Reading Binder Substitutions Against a DUF1805 Domain Protein

The target is the DUF1805 domain-containing protein from Anaeramoeba flamelloides.

Target sequence: MSIKKYVYEKIDLKLPLLIIKAKNGLLGCGYLNIETFNKTGESCAIVSGVSTHESMFEALVKFVSKAAQEKGVEKGMTGLEALELMNL

Starting binder, a nanobody (both chains are numbered sequentially as shown): QVQLQESGGGLVQAGGSLRLSCAASGRTSSIRSAGWFRQAPGKEREFVAAINLRTGSTNYADSVKGRFTISRDNAKNTVYLQMNSLKPEDTAVYYCAAYGYDSSGRLQRYWGQGTQVTVSS

In silico complex, binder last:
Amino acid sequence: MSIKKYVYEKIDLKLPLLIIKAKNGLLGCGYLNIETFNKTGESCAIVSGVSTHESMFEALVKFVSKAAQEKGVEKGMTGLEALELMNL
Amino acid sequence: QVQLQESGGGLVQAGGSLRLSCAASGRTSSIRSAGWFRQAPGKEREFVAAINLRTGSTNYADSVKGRFTISRDNAKNTVYLQMNSLKPEDTAVYYCAAYGYDSSGRLQRYWGQGTQVTVSS
């Protein structure tokens, strides 16, 4: 499933490195380190245990950068909900 | 609109157990995920556990893994937090949260009023 307002990135490693970009932030997979985004000031939410962009929408957010927290992103919401907050 | 009501808090000895409930009413079919947060005096609210209401998948804070279990009963529109092996550091007000979409398709966040859990040594 592909929602047109987001930009999808995939790098095929032993597990796929997956990113979905919104207007003002990104949803990433477990390869990403949230503290890196805290240093850059970017809005990022991280889900884990995902193998496709579609699965990221339903996965529960595990880590949230400070900038994403300011947009209302929280642990325990779904990835889609986090993306919508970061796309405002 | 969705209303959340927590129950099941109280005073318990260290090592004991409590089960919290969060009952949802109103437009509950729009809720996608739910969870628990807690806030101890003088501290920021922290994540405890969450559940995807469609898939049943769960996440836990590291501090509660293996001791707490989140579950759901979709027929009753209720989410539970089973808290075992309680420690004094688990003392906090526990808040239920839910996330979903209103009738306009806008993402909404709902919070309960909180229930006090006190763990004595």
């Amino acid at each position: 499933m592909s929602i047109k307002k987001y930009v999808y990135e995939k790098i095929d490693l032993k597990l796929p490195l997956l990113i979905i970009k919104a207007k003002n932030g990104l949803l990433g997979c477990g390869y990403l380190n949230i503290e890196t985004f805290n240093k850059t000031g970017e809005s990022c939410a991280i889900v884990s245990g995902v193998s496709t962009h579609e699965s990221m929408f339903e996965a529960l957010v595990k880590f949230v950068s400070k900038a994403a927290q300011e947009k209302g992103v929280e642990k325990g919401m779904t990835g889609l909900e986090a993306l919508e907050l970061m796309n405002l | 609109q969705v209303q959340l009501q927590e129950s099941g808090g109280g005073l318990v000895q260290a090592g004991g157990s409590l089960r919290l409930s969060c009952a949802a009413s109103g437009r509950t079919s729009s809720i996608r995920s739910a969870g628990w947060f807690r806030q101890a005096p003088g501290k920021e609210r922290e994540f405890v556990a969450a559940i995807n209401l469609r898939t049943g998948s769960t996440n836990y804070a590291d501090s509660v893994k293996g001791r707490f279990t989140i579950s759901r009963d979709n027929a009753k529109n209720t989410v539970y937090l089973q808290m075992n092996s309680l420690k004094p550091e688990d003392t906090a007000v526990y808040y239920c949260a839910a996330y979903g979409y209103d009738s306009s398709g806008r993402l909404q966040r709902y919070w309960g009023q909180g229930t006090q859990v006190t763990v004595s040594s």

Both the structures and the binding outcomes below are computed from models, and no experiment has yet tested them.

1. Q: Indicate whether Ile51Phe, a substitution in CDR2, is predicted to raise, lower, or preserve binding to the target.

A: Lowers it, by a large predicted margin, so the starting binder remains the working design. Ile51 makes only slight contact with the target's Leu60, a loop residue. With Phe51 the model settles on no trustworthy placement, so no new contacts can be read. Phenylalanine is larger and aromatic, and a plausible inference is that this tight spot has no room for it.

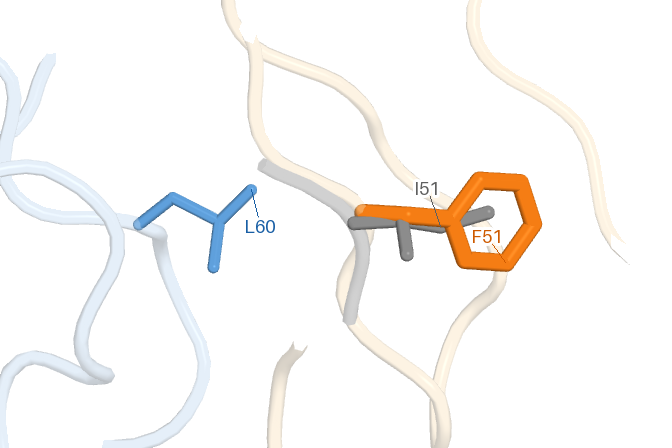
Close-up of Ile51Phe near the target's Leu60, with the old side chain in gray, the new one in orange and the target's residues in blue. Here and below, any dashes link polar atoms that lie close in one sampled model; a bond that most other predictions lack is treated as absent in the text.

2. Q: If we introduced Thr58Val + Tyr99Val, one substitution in CDR2 and one in CDR3, should we expect the binder to improve?

A: No, expect a steep decline, according to the prediction; the working design is unchanged. Thr58 only grazes the target's Leu60. Tyr99 does more, hydrogen-bonding to the target's Glu74 and packing against Gly76 and Met77. The candidate has no reliable modeled pose, so its contacts are unknown. Valine cannot make a side-chain hydrogen bond, which may contribute at position 99, but the two substitutions came together and cannot be judged separately.

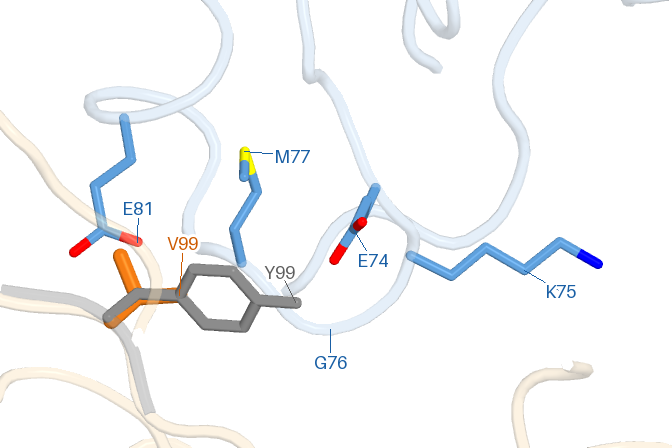
Close-up of Tyr99Val, laid onto the earlier design's pose, with the target's Glu74, Lys75, Gly76, Met77 and Glu81.

3. Q: If you have time, could you check for me whether Tyr99Asn + Gln108Lys, both in CDR3, is predicted to give the target a stronger partner than the working design?

A: Yes, a much stronger partner, by prediction, and both substitutions are carried forward. Tyr99's hydrogen bond to the target's Glu74 and its packing on Gly76 disappear; Asn99 packs on Met77 and Glu81 instead. Position 108 has no steady target contact before or after. Elsewhere, the binder's Ser33 switches its hydrogen bond from the backbone of Gly76 to Glu81, and Phe47 adds packing on Gly76. Asparagine is smaller than tyrosine, which may let the loop settle differently, though size alone does not explain the poor result with Val99. The credit cannot be divided between the two.

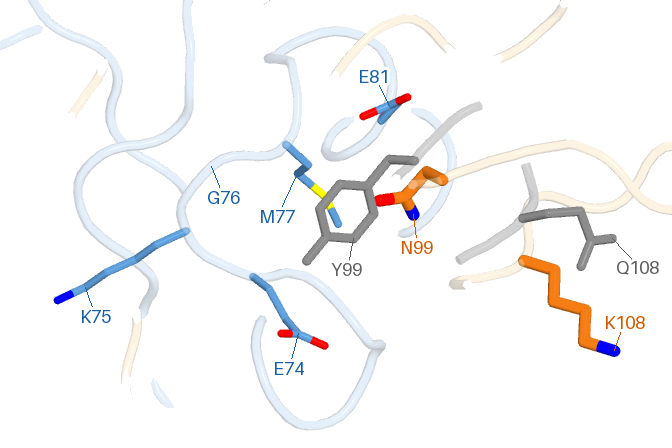
Close-up of Tyr99Asn and Gln108Lys with the target's Glu74, Lys75, Gly76, Met77 and Glu81.

4. Q: Say we engineered Thr55Gly into the binder's CDR2. Gain, loss, or no real change in predicted binding?

A: Loss, a plain one by prediction, and the working design keeps Thr55. That threonine makes only marginal contact with the target's Glu58, a helix residue, and Gly55 makes none that lasts. Glycine has no side chain to offer, so a small contact goes missing. So slight a contact hardly accounts for the whole decline, and the rest is unexplained.

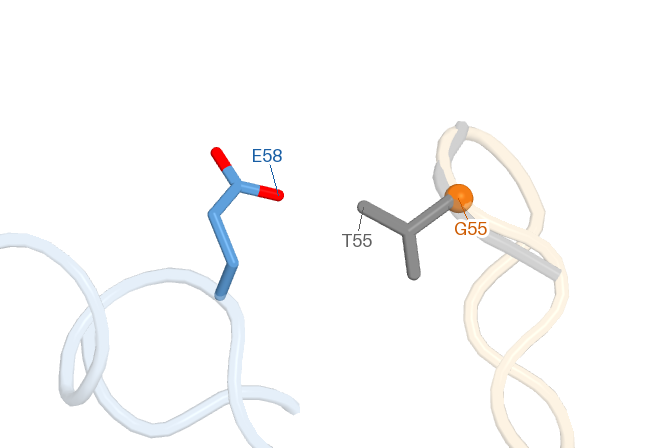
Close-up of Thr55Gly near the target's Glu58.

5. Q: Does Ser57Ile + Asn99Pro, pairing a CDR2 substitution with one in CDR3, strengthen the predicted binding of the binder to the target?

A: No, binding is predicted to stay about the same, and the candidate is not adopted. Ser57 lightly touches the target's Leu60, whereas Ile57 packs against it, a reasonable match of two greasy side chains. Pro99 keeps the packing on Met77 and Glu81 that Asn99 had. The binder's Ser33 also gains a hydrogen bond to the backbone of Gly76. These additions bring no predicted benefit, and the pairing could hide opposing effects.

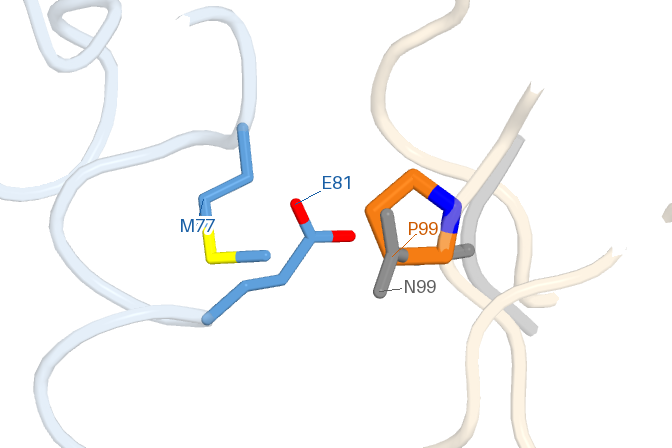
Close-up of Asn99Pro with the target's Met77 and Glu81.

6. Q: I hope you don't mind my asking, but does Ala34Met + Asn99Tyr, in CDR1 and CDR3, reduce how well the binder is predicted to hold onto the target?

A: Yes, the hold is predicted to be plainly reduced, so Ala34 and Asn99 stay. Position 34 has no steady target contact with either residue. Tyr99 brings back the hydrogen bond to the target's Glu74 and packs on Glu74, Gly76 and Met77, while the contact with Glu81 goes. Ser33 returns to the backbone of Gly76, and Tyr101 packs on Glu81. More contacts at position 99 therefore do not mean a better prediction. Tyrosine's bulk may be a poor fit here, but Met34 could share the blame.

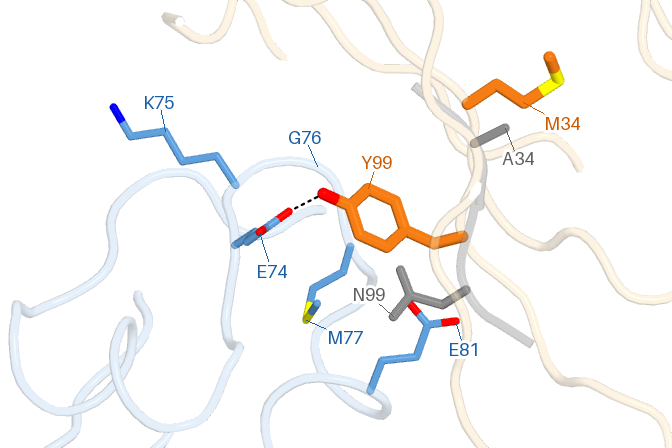
Close-up of Asn99Tyr and Ala34Met with the target's Glu74, Lys75, Gly76, Met77 and Glu81.

7. Q: Indicate whether Asn52Pro, in CDR2, is predicted to raise, lower, or preserve binding to the target.

A: Lowers it, with a large predicted loss, and the working design retains Asn52. This asparagine hydrogen-bonds to both the backbone and the side chain of the target's Glu58 and packs on Leu60. For Pro52 the model offers no dependable pose. Proline's side chain cannot form hydrogen bonds, so losing the polar link to Glu58 is a likely part of the cause.

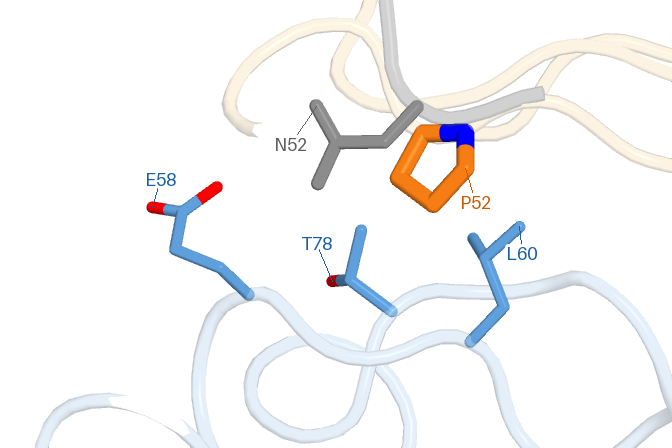
Close-up of Asn52Pro, laid onto the earlier design's pose, with the target's Glu58, Leu60 and Thr78.

8. Q: If we introduced Leu107Pro into CDR3, should we expect the binder to improve?

A: Yes, improvement is predicted, and Pro107 joins the working design. Leu107 packs on the target's Glu81 and Leu85, both on a helix; Pro107 keeps those contacts and adds Glu84. Around it, Ser33 moves its hydrogen bond from Glu81 to the backbone of Gly76, the backbone of Gly100 hydrogen-bonds to Glu81, and Tyr101 packs on Glu81. Phe47 gives up Gly76, and Asn99 gives up Glu81. Proline is compact and rigid, which may help hold the loop in a favorable shape.

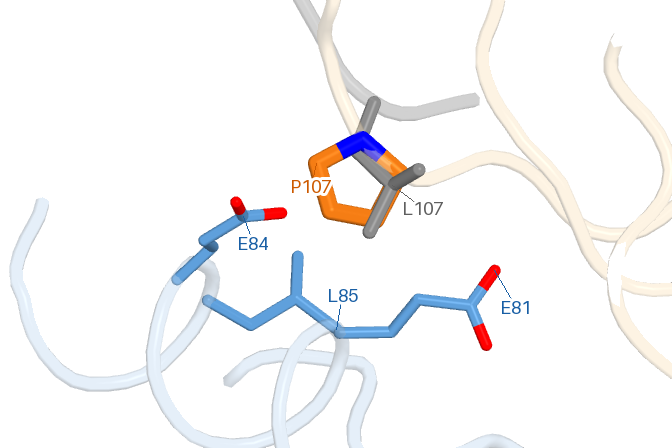
Close-up of Leu107Pro with the target's Glu81, Glu84 and Leu85.

9. Q: If you have time, could you check for me whether Tyr101Val, in CDR3, is predicted to give the target a stronger partner than the working design?

A: No, a weaker one, by a plain predicted margin, so Tyr101 stays. It packs on the target's Glu81 and Glu84 and hydrogen-bonds to Glu84. Val101 has no steady target contact, and the hydrogen bond from Gly100's backbone to Glu81 is lost too. Valine is small and nonpolar, so it probably has little to offer two acidic residues.

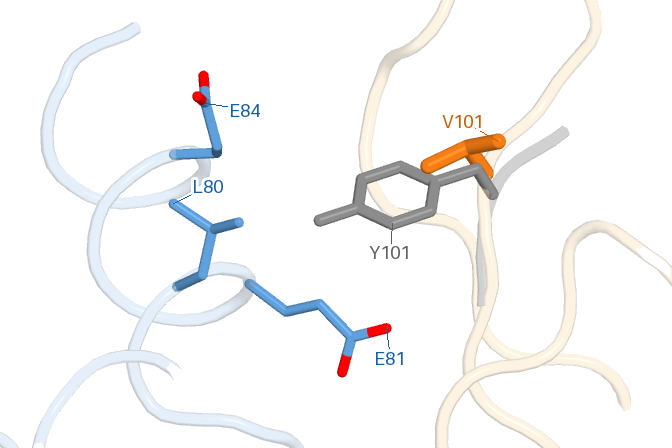
Close-up of Tyr101Val with the target's Leu80, Glu81 and Glu84.

10. Q: Say we engineered Asn52Tyr into the binder's CDR2. Gain, loss, or no real change in predicted binding?

A: Loss, and a large one by prediction; the working design is unchanged. Asn52 is the residue that hydrogen-bonds to the target's Glu58, through both backbone and side chain, and packs on Leu60. No credible pose emerges with Tyr52, so its contacts cannot be described. Tyrosine is polar but much larger than asparagine, and its size may be what this position cannot accept.

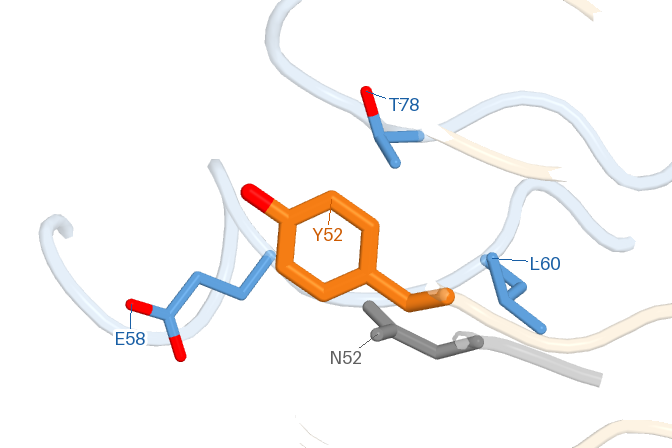
Close-up of Asn52Tyr with the target's Glu58, Leu60 and Thr78.

11. Q: Does Arg54Ser + Arg109Phe, with substitutions in CDR2 and CDR3, strengthen the predicted binding of the binder to the target?

A: No, binding is predicted to get much weaker, and both arginines remain. Arg54 forms a salt bridge with the target's Glu58; Arg109 forms another with Glu74 and packs on it. The candidate's modeled pose is too uncertain to read. Neither serine nor phenylalanine carries a positive charge, so neither can replace a salt bridge, which is a likely reason for the drop. Which loss matters more is unknown, because the two were made together.

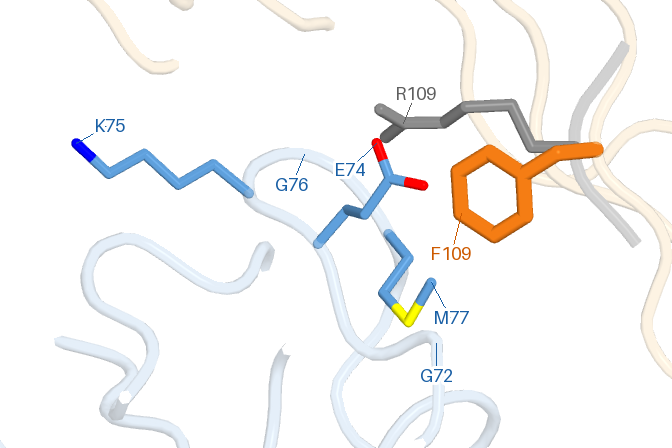
Close-up of Arg109Phe, laid onto the earlier design's pose, with the target's Gly72, Glu74, Lys75, Gly76 and Met77.

12. Q: I hope you don't mind my asking, but does Ser33Asn + Gly100Asn, in CDR1 and CDR3, reduce how well the binder is predicted to hold onto the target?

A: No, the hold is predicted to be essentially unaffected, and the working design stands. Ser33 hydrogen-bonds to the backbone of the target's Gly76; Asn33 instead packs on Met77 and hydrogen-bonds to Glu81. Gly100's backbone hydrogen bond to Glu81 disappears, and Asn100 has no steady contact. Meanwhile Asn99 packs on and hydrogen-bonds to Glu81, Arg106 packs on Leu88, and Tyr101 lets go of Glu81. The likeliest reading is that gains and losses roughly cancel.

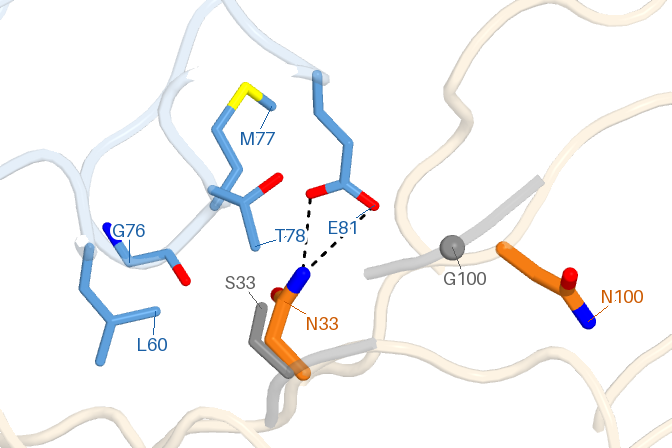
Close-up of Ser33Asn and Gly100Asn with the target's Leu60, Gly76, Met77, Thr78 and Glu81.

13. Q: Indicate whether Asn52Asp, in CDR2, is predicted to raise, lower, or preserve binding to the target.

A: Lowers it, again by a large predicted margin, and Asn52 is kept. The two residues are close in size, but aspartate is negatively charged where asparagine is neutral. Asn52 hydrogen-bonds to the target's Glu58, itself negative, so repulsion between like charges is a sensible inference. The model gives no firm pose for Asp52 that would confirm it.

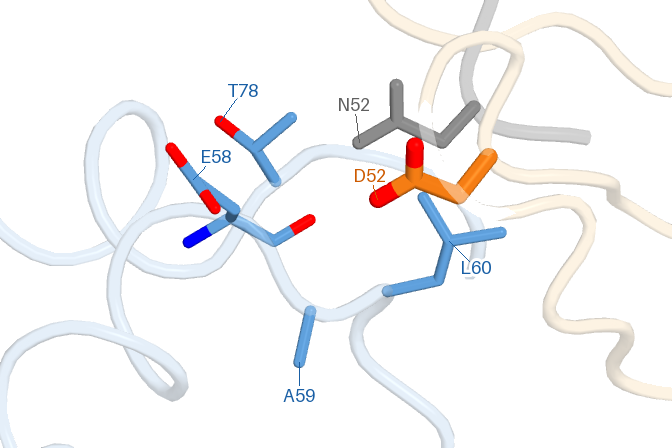
Close-up of Asn52Asp with the target's Glu58, Ala59, Leu60 and Thr78.

14. Q: If we introduced Thr58Phe into CDR2, should we expect the binder to improve?

A: No, expect no meaningful change, on the computed evidence; Thr58 remains in the working design. Threonine makes only a faint contact with the target's Leu60, and phenylalanine does no more. The added aromatic bulk finds no new partner, which fits the flat result. This position appears to sit at the edge of the interface.

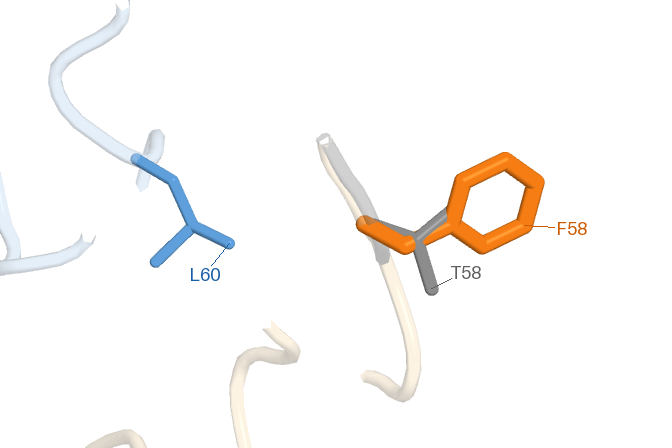
Close-up of Thr58Phe near the target's Leu60.

15. Q: If you have time, could you check for me whether Tyr101Asp, in CDR3, is predicted to give the target a stronger partner than the working design?

A: No, a far weaker one, by prediction, and Tyr101 holds its place. Its packing on the target's Glu81 and Glu84 and its hydrogen bond to Glu84 vanish, and Asp101 makes no steady contact. The binder's Arg32 gains a salt bridge with Glu81, which is not enough to compensate. A negative side chain facing two glutamates is probably repelled, which would fit a larger drop than the one with neutral Val101.

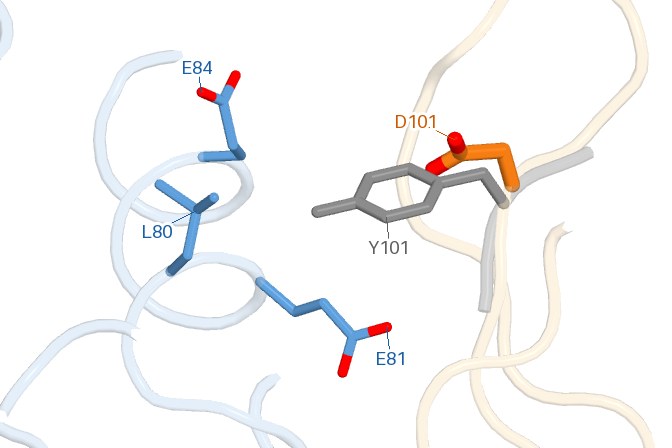
Close-up of Tyr101Asp with the target's Leu80, Glu81 and Glu84.

16. Q: Say we engineered Thr58Pro + Pro107Phe into the binder, in CDR2 and CDR3. Gain, loss, or no real change in predicted binding?

A: Loss, predicted to be large, so neither substitution is kept. Pro58 touches the target's Leu60 as faintly as Thr58 did. Phe107 still packs on Glu81 and Leu85 but no longer on Glu84. Ser33 loses its hydrogen bond to the backbone of Gly76, while Phe47 gains packing there. Phenylalanine's bulk may disturb the loop, but these modest contact changes do not fully explain the fall, and Pro58 may contribute.

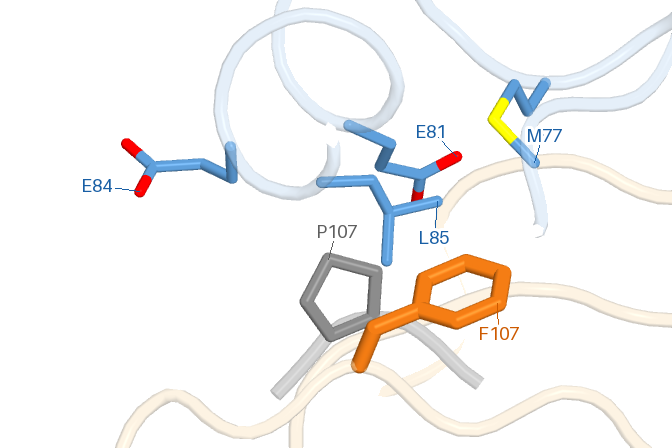
Close-up of Pro107Phe with the target's Met77, Glu81, Glu84 and Leu85.

17. Q: Does Tyr101Arg, in CDR3, strengthen the predicted binding of the binder to the target?

A: Yes, it is predicted to strengthen binding, and Arg101 enters the working design. Tyr101's packing on the target's Glu81 and Glu84 and its hydrogen bond to Glu84 give way to a salt bridge between Arg101 and Glu84. Gly100's backbone hydrogen bond to Glu81 is lost. The contacts are fewer, but a positive charge suits this acidic patch, which fits the poor showing of Val101 and the worse one of Asp101.

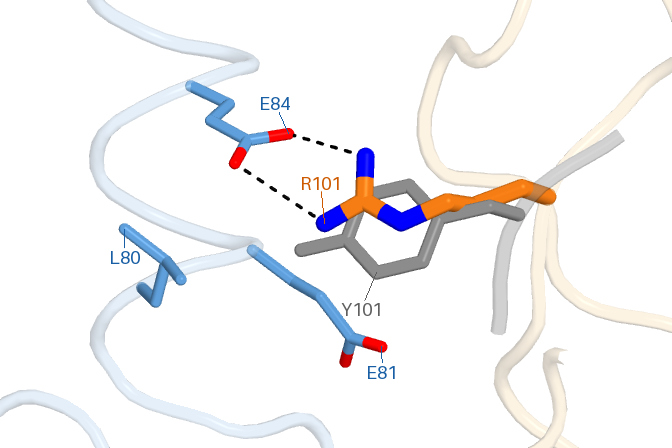
Close-up of Tyr101Arg with the target's Leu80, Glu81 and Glu84.

18. Q: I hope you don't mind my asking, but does Asn52Glu + Pro107His, in CDR2 and CDR3, reduce how well the binder is predicted to hold onto the target?

A: Yes, the hold is predicted to be greatly reduced, and the working design stays as it was. Glu52 still packs on the target's Leu60, but its negative charge now lies close to Glu58 and the hydrogen bonds there are gone. His107 packs on Met77, Glu81 and Leu85, losing Glu84. Asn59 shifts its hydrogen bond from the backbone of Leu60 to that of Val61, and Asn99 loses its bond to the backbone of Gly76. Like-charge repulsion at position 52 is a probable factor, though His107 cannot be cleared.

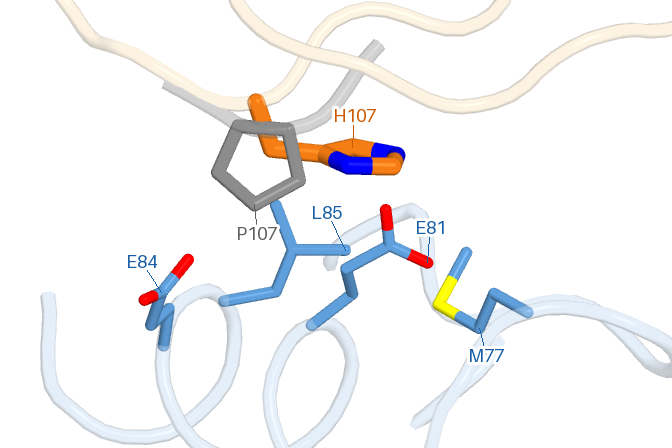
Close-up of Pro107His with the target's Met77, Glu81, Glu84 and Leu85.

The best design overall is the one reached with Tyr101Arg. It differs from the starting binder by Tyr99Asn, Gln108Lys, Leu107Pro and Tyr101Arg, and it is predicted to bind far better.

Final binder sequence: QVQLQESGGGLVQAGGSLRLSCAASGRTSSIRSAGWFRQAPGKEREFVAAINLRTGSTNYADSVKGRFTISRDNAKNTVYLQMNSLKPEDTAVYYCAANGRDSSGRPKRYWGQGTQVTVSS

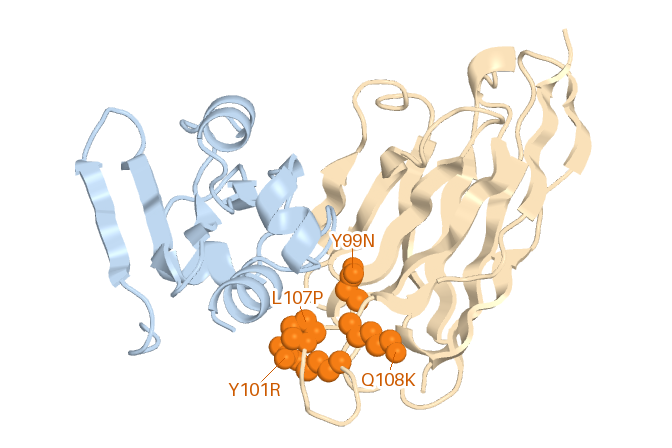
The whole final complex, with the target in pale blue, the binder in pale orange and the side chains that differ from the start as orange spheres.

What this target wants from a binder, as far as the predictions show, is a match to its acidic residues plus compact side chains where the loops press close. Position 52 is the most demanding: asparagine, neutral and polar, is favored beside Glu58 and Leu60, and proline, tyrosine and aspartate each fare far worse alone. Position 101 favors a positive charge facing Glu84; tyrosine is acceptable, valine weaker and aspartate worst. Arginines at 54 and 109 pair with Glu58 and Glu74 and are best kept, although they were only replaced together.

At 107, proline is favored over leucine against Glu81, Glu84 and Leu85; phenylalanine and histidine look poor, with the doubt that each came with another substitution. At 99, asparagine seems preferable to tyrosine, and proline may serve, but no change there was tested alone. Position 51 favors isoleucine over phenylalanine, and 55 favors threonine over glycine. Position 58 tolerates phenylalanine without gaining from it.

Above all, the predictions advise against placing negative charge near Glu58, Glu81 or Glu84, and against counting contacts as if each were worth the same.